# A nanobody against a DUF1059 domain-containing protein, substitution by substitution

A methionine stands out on the helical face of the target, a DUF1059 domain-containing protein. The starting nanobody (VHH) surrounds it with side chains from its framework and its CDR1 and CDR3 loops.

Target sequence: MKTMTCKELGGQCDQELSAESWDEMVKVMTKHVMEKHPDVAKEMEKMHKQDPQKWGKEMKPKWNAAPDL

Starting nanobody: ELQLVESGGGLVQAGGSLTVSCAASGRGFSDSYLAWSRQAPGKERELVAGIKPDGGTFYADTVKGRFTISRDNAKNTLYLQMNSLKPEDTAMYYCAAALVDYDYGGSMRFYWGQGTQVTVSG

Modelled complex:
């Protein structure tokens, strides 16, 4: 299990998010952004249309480097 | 790719009821986390209710007990039943869908409708 904050994943708050895998972390962050940060969700979709690989390429290495609990 | 179109907004008296609907076209509706958000003039957009692909629901405290979110995957339609409406529920209501694209190392996808106005008088 690894823990990252919303801000570390490109969001706007200090909420800690935890998951057992990167795929689950993406799901957890997706739900969190939709529930808590609708404006961030709108901006993330806009950025995705311009560069679909940007968020994953930036964040997955941070996940990989994060300590296991 | 999802396209979302809201309908059913209108003017309603305080204490009244209204159902808004969101018709989806494209792919991914059944796999999506679906939500209703709202934005009143001069305020930030806020989540009203969400519903997961497996049917689990979430409601903002301000609407809990009064609003019901539901989905019909066979019709690609999301619903929000609003009861006991108050003037402070007046807002543009937006349908939203979120899903994960596992290609490209993982990415979050978000889709928004254009909104339907709900106005509660009295």

That methionine is target Met34, with numbering sequential along each chain rather than by an antibody scheme. Binder Tyr33, Ala35, Ala96, Ala98, Phe110 and Trp112 all rest against it.

The structures and outcomes here are model predictions, and experiments might show something different. Each variant is built on and compared with the reference, the best design so far.

## V100I

Binder Val100, in CDR3, rests against target Val26 and Lys27. The V100I form is predicted to perform far worse against the target than the reference.

No reliable bound structure emerges. Isoleucine is only one carbon larger than valine, so space here may be tight. Val100 stays.

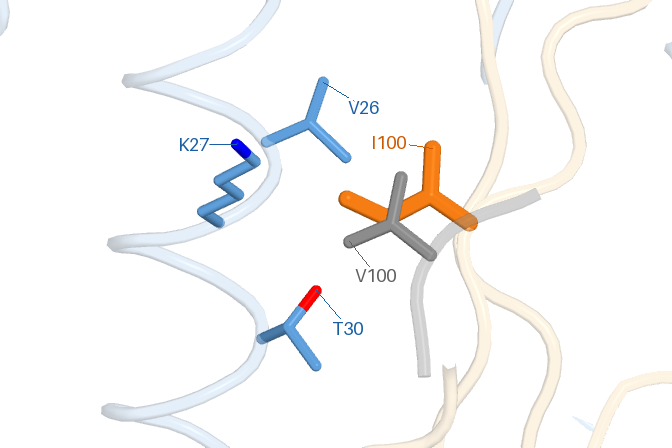
V100I beside target Val26, Lys27 and Thr30, with the old side chain gray, the new one orange and target residues blue. Only one of the repeated predictions is pictured each time, with dashes for its possible hydrogen bonds; the description keeps to bonds found in a majority of the models.

## S107R/F110I

In CDR3, Ser107 grazes target Val26, His48, Pro52 and Trp55. Binder Phe110 nestles among target Thr30, Val33, Met34, Ala41 and Met44, with a backbone hydrogen bond to Glu45. Computed binding for S107R/F110I is much weaker.

The complex cannot be placed with confidence. Isoleucine may fill the nonpolar patch poorly, or arginine may crowd the loop, but this pair cannot separate the two. Neither is kept.

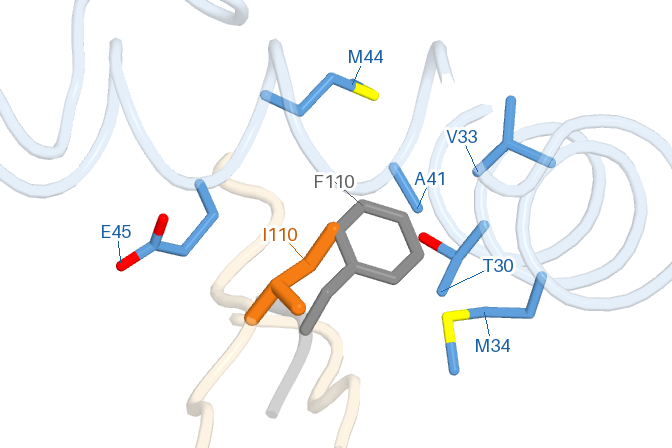
F110I among target Thr30, Val33, Met34, Ala41, Met44 and Glu45.

## Y104D/Y111W

Also in CDR3, Tyr104 lies against target Pro52 and Gln53, while Tyr111 only brushes target Glu45. Adding Y104D/Y111W should make binding weaker.

Asp104 keeps the Pro52 contact, and both it and binder Ser107 hydrogen-bond to target His48. Trp111 finds no lasting partner, and binder Trp112 loses target Met34. Lost packing may outweigh the new bonds, though either substitution could be responsible. Both are dropped.

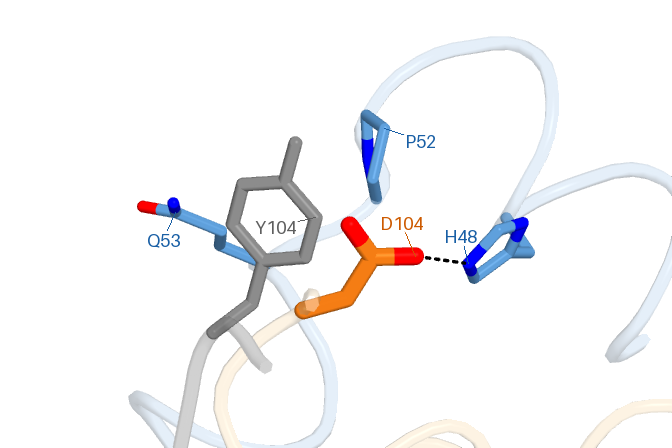
Y104D with target His48, Pro52 and Gln53.

## S107R

Binder Ser107, lightly touching target Val26, His48, Pro52 and Trp55, now changes alone. The S107R form is modelled to perform far worse than the reference.

Arg107 presses on target His48 and Pro52, and binder Trp112 gains target Ala41. Hydrogen bonds from binder Arg109 to target His48 and from binder Phe110 to target Glu45 disappear. A long, charged side chain probably disturbs its neighbours' seating. It is enough by itself for a large loss, so the effect of F110I remains unknown. Ser107 stays.

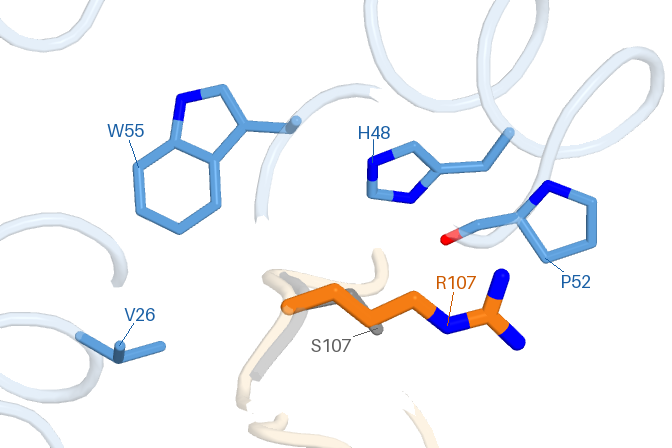
S107R near target Val26, His48, Pro52 and Trp55.

## F110H

Binder Phe110 covers the patch formed by target Thr30, Val33, Met34, Ala41 and Met44. The computed result for F110H is much weaker binding.

There is no dependable bound arrangement to inspect. Histidine is aromatic but smaller and more polar, and these mostly nonpolar surroundings probably offer its nitrogens few partners to replace water. The reference stands.

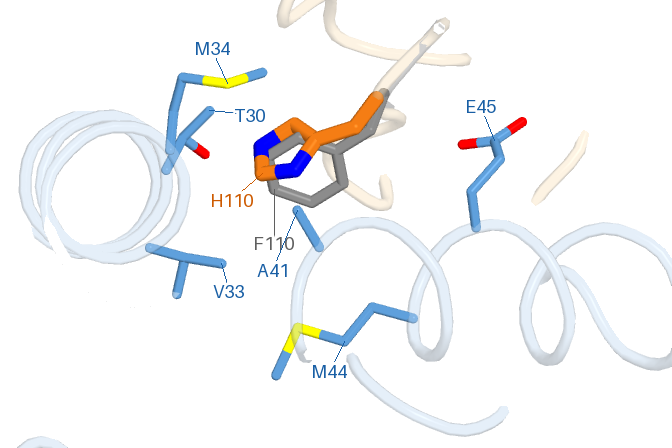
F110H laid onto the earlier design's pose, with target Thr30, Val33, Met34, Ala41, Met44 and Glu45.

## G106P

Gly106, in CDR3, skims target Trp22, Val26, Trp55 and Gly56. Adding G106P is expected to make binding tighter.

Pro106 settles against target Trp22 and Val26. Binder Tyr102 gains a hydrogen bond to target Asp23, and the backbone bond to target Glu45 passes from binder Phe110 to Trp112. Binder Gly105 loses its backbone bond to target Trp22, and binder Arg109 its salt bridge to Glu45. Proline adds nonpolar surface and restricts the backbone, which plausibly outweighs these losses. This variant becomes the reference.

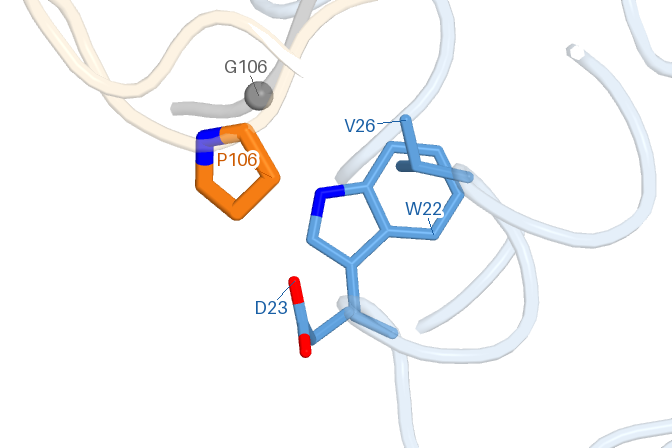
G106P beside target Trp22, Asp23 and Val26.

## Y102G

Tyr102, in CDR3, now both leans on target Asp23 and hydrogen-bonds to it. The Y102G form is predicted to fare far worse than the reference.

Gly102 makes no persistent contact, and binder Trp112 loses its backbone bond to target Glu45. Removing the side chain probably costs an anchor and loosens the loop. Tyr102 stays.

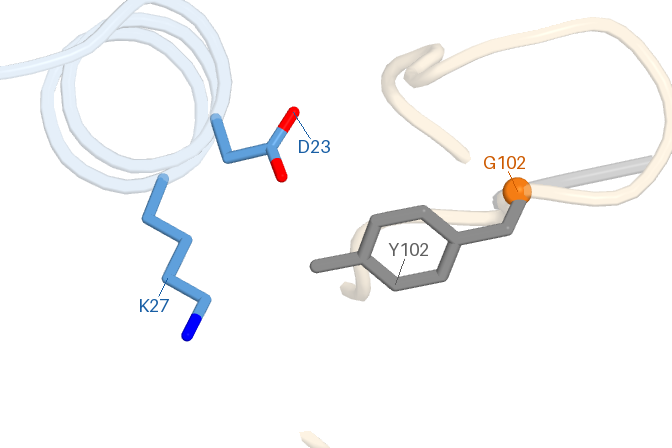
Y102G with target Asp23 and Lys27.

## Y102Q/M108V

Binder Tyr102 holds target Asp23, while Met108, further along CDR3, reaches target Met29, Thr30, Met44 and Trp55. Computation gives much weaker binding for Y102Q/M108V.

No trustworthy complex results. Glutamine lacks tyrosine's flat ring, and short, branched valine may fit methionine's space poorly. Either could account for the loss, and neither is carried forward.

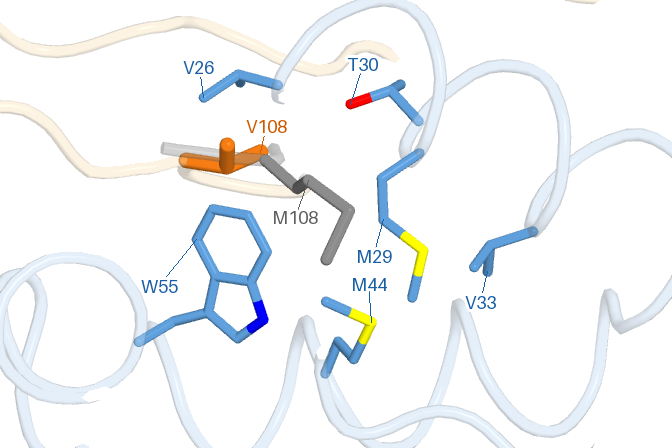
M108V among target Val26, Met29, Thr30, Val33, Met44 and Trp55.

## L99T/S107T

These CDR3 residues make only glancing contacts, Leu99 with target Thr30 and Ser107 with target Val26, Pro52, Trp55 and Gly56. Adding L99T/S107T is predicted to tighten binding.

The threonines touch just as lightly, with Thr107 also brushing target His48, so the contacts do not explain the gain. Threonine's branching might steady the loop, but neither substitution can be credited alone. Both enter the reference.

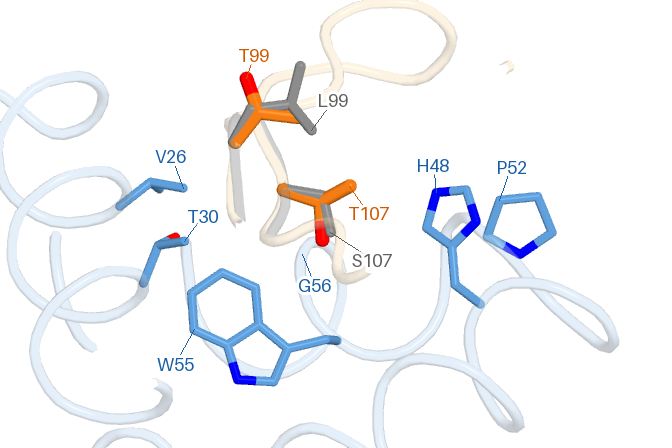
L99T/S107T with target Val26, Thr30, His48, Pro52, Trp55 and Gly56.

## Y33Q

Tyr33, in CDR1, sits against target Lys31 and Glu35 and hydrogen-bonds to the latter. The Y33Q form is predicted to perform on a par with the reference.

Gln33 keeps only the Lys31 contact. The bond to Glu35 seems to contribute little, perhaps because water can replace it. The reference keeps Tyr33.

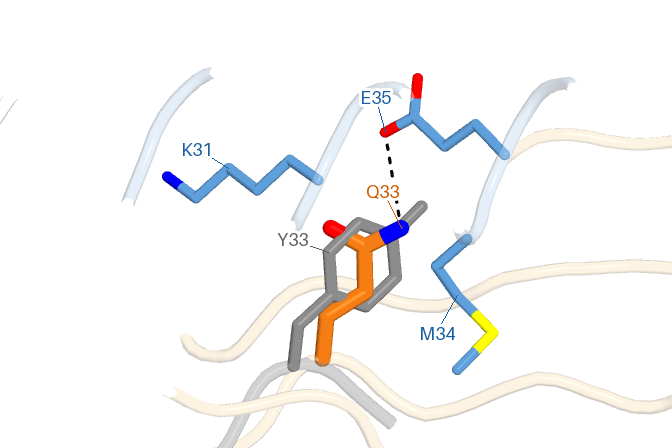
Y33Q beside target Lys31, Met34 and Glu35.

## Y104V

Binder Tyr104 spans target Pro52 and Gln53. Computed binding for Y104V is essentially unaltered.

Val104 retains Pro52 and gives up Gln53. A small nonpolar side chain apparently suffices, so losing the ring is unlikely to be the whole explanation for Y104D/Y111W. The substitution is not adopted.

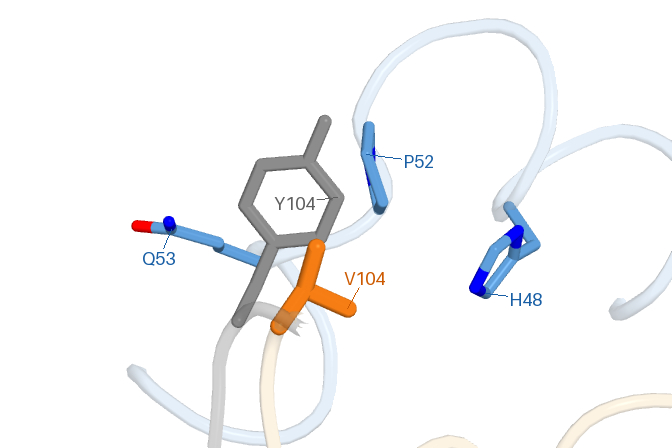
Y104V with target His48, Pro52 and Gln53.

## K52E

Lys52, in CDR2, lies alongside target Lys31. Adding K52E is expected to make binding tighter.

Glu52 forms a salt bridge with that lysine. Two neighbouring positive charges become an attracting pair, which is the likely source of the gain. K52E joins the reference.

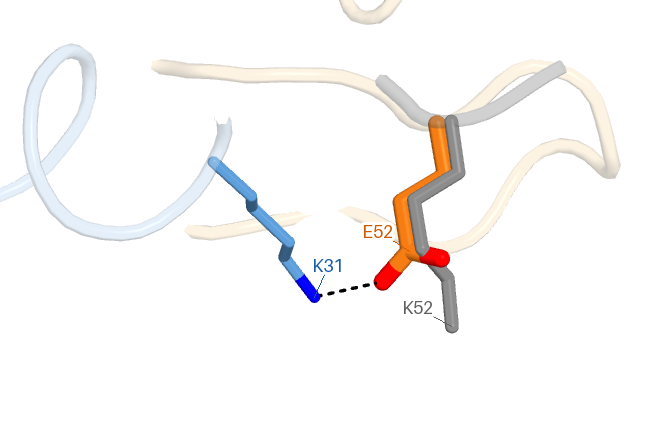
K52E next to target Lys31.

## F58V/V100T

Phe58, in CDR2, brushes target Glu35 and Lys36, while binder Val100 rests on target Val26 and Lys27. The F58V/V100T form is modelled to perform better than the reference.

Val58 just reaches Glu35, Thr100 grazes target Asp23, Val26 and Lys27, and binder Pro106 gains contact with Asp23. Unlike isoleucine, threonine is no larger than valine, which may let the loop settle. The gain could equally come from position 58, and both substitutions are carried forward.

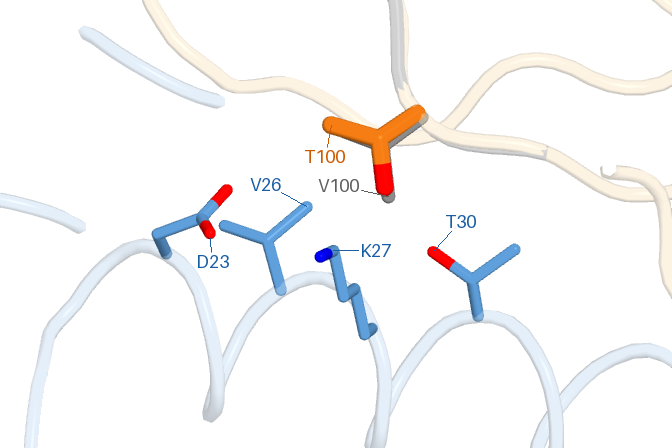
V100T near target Asp23, Val26, Lys27 and Thr30.

## F110G

Binder Phe110 still sits among target Thr30, Val33, Met34, Ala41 and Met44. The computed effect of F110G is much weaker binding.

The nanobody finds no convincing placement. Glycine would leave the nonpolar patch uncovered, and together with F110H this suggests a need for both bulk and hydrophobicity. Phe110 stays.

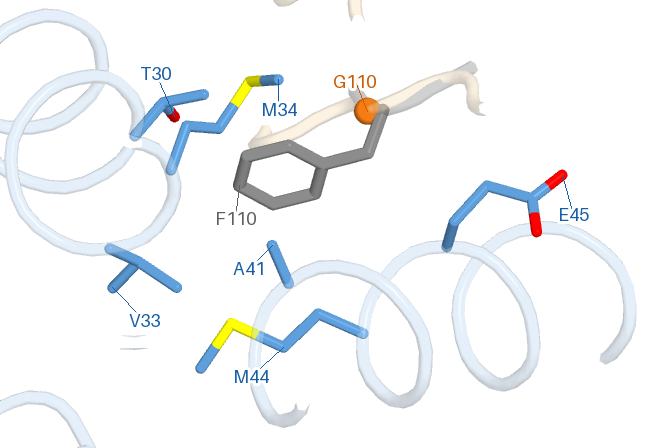
F110G among target Thr30, Val33, Met34, Ala41, Met44 and Glu45.

## Y33L/M108P

Binder Tyr33 now touches target Lys31, Met34 and Glu35, with a hydrogen bond to the last. Binder Met108 meets target Met29, Thr30, Met44 and Trp55. Adding Y33L/M108P should leave predicted binding about the same.

Leu33 keeps Lys31 and Met34, while Pro108 trades target Met29 for Val26. Binder Glu52 comes close to the similarly charged target Glu35. Most nonpolar packing survives, which may explain the even result. Neither substitution is kept.

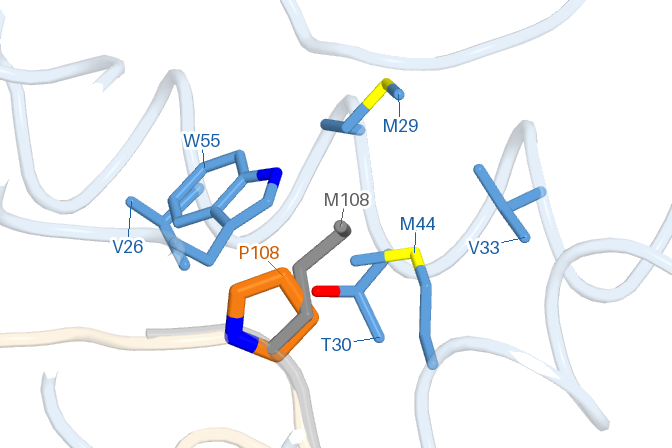
M108P, from Y33L/M108P, with target Val26, Met29, Thr30, Val33, Met44 and Trp55.

## P106W

Binder Pro106 fits against target Trp22, Asp23 and Val26. The P106W form is predicted to perform far worse than the reference.

Trp106 keeps Trp22 and Asp23 but loses Val26. Binder Thr100 now presses on target Val26, and binder Tyr104 on target His48. Since proline outperforms both glycine and tryptophan, its compact shape and constrained backbone probably matter more than sheer surface. Pro106 stays.

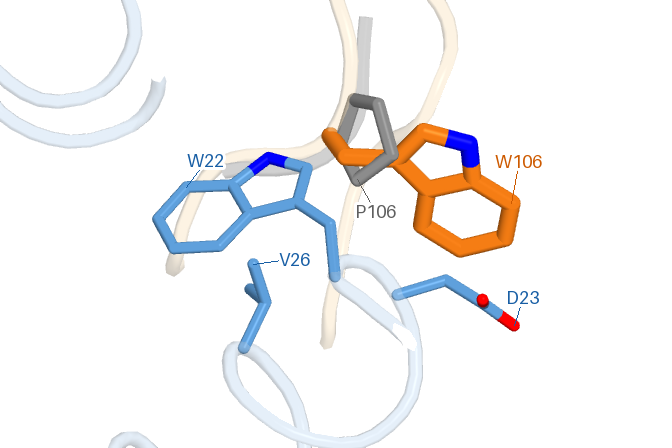
P106W beside target Trp22, Asp23 and Val26.

## M108P

Binder Met108, in contact with target Met29, Thr30, Met44 and Trp55, now changes alone. Computed binding for M108P is about the same.

Pro108 again exchanges target Met29 for Val26. Target Glu45 regains its salt bridge with binder Arg109 and its backbone bond with binder Phe110, while binder Trp112 loses target Ala41 and Glu45. These shifts may cancel out. The matching outcome for Y33L/M108P suggests that Y33L is roughly neutral too. Met108 stays.

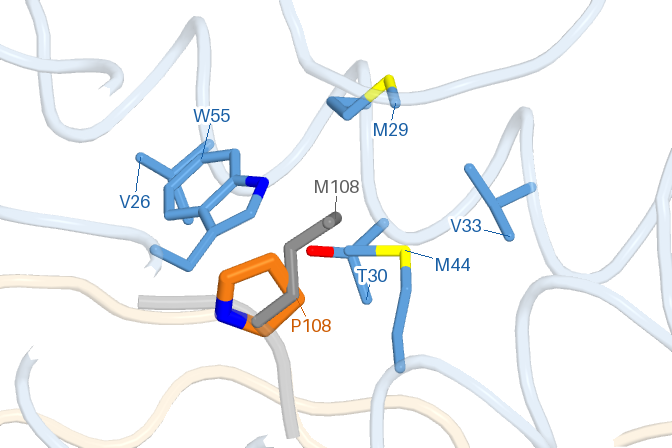
M108P with target Val26, Met29, Thr30, Val33, Met44 and Trp55.

## The final design

The best design is the reference established by F58V/V100T. It carries K52E/F58V/L99T/V100T/G106P/S107T and is predicted to bind far better than the starting nanobody, with a confidently modelled interface.

Final sequence: ELQLVESGGGLVQAGGSLTVSCAASGRGFSDSYLAWSRQAPGKERELVAGIEPDGGTVYADTVKGRFTISRDNAKNTLYLQMNSLKPEDTAMYYCAAATTDYDYGPTMRFYWGQGTQVTVSG

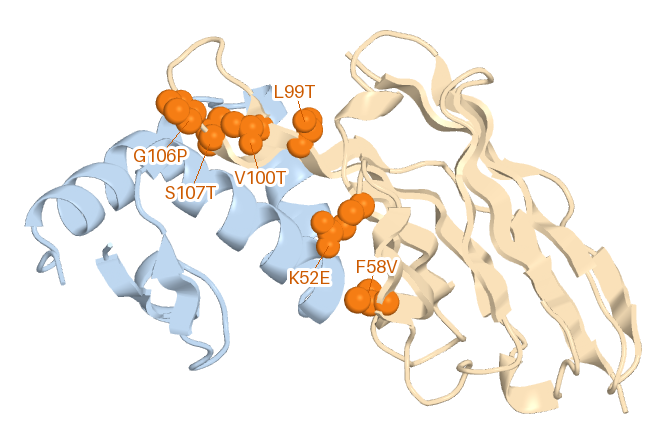
The whole final complex, with the target pale blue, the binder pale orange and side chains that differ from the start as orange spheres.

## What this target wants from a binder

The predictions favor a nonpolar core around target Met34, with binder Phe110 covering the adjoining patch and Trp112 alongside. They also favor tyrosine at binder position 102 against target Asp23, proline at 106 against target Trp22 and Val26, and glutamate at 52 opposite target Lys31. Small side chains suit binder positions 100 and 107, although the threonines there, like Thr99 and Val58, are supported only as members of pairs.

Other binder positions are more forgiving. Position 33 accepts glutamine or leucine, 104 accepts valine, and 108 accepts proline, which preserves the packing against target Thr30, Met44 and Trp55.

The predictions disfavor histidine or glycine at binder position 110, glycine at 102, and the extra bulk of isoleucine at 100, tryptophan at 106 or arginine at 107. Individual hydrogen bonds come and go without tracking the outcome, so a closely fitting CDR3 and a matched charge in CDR2 appear to be the better guides.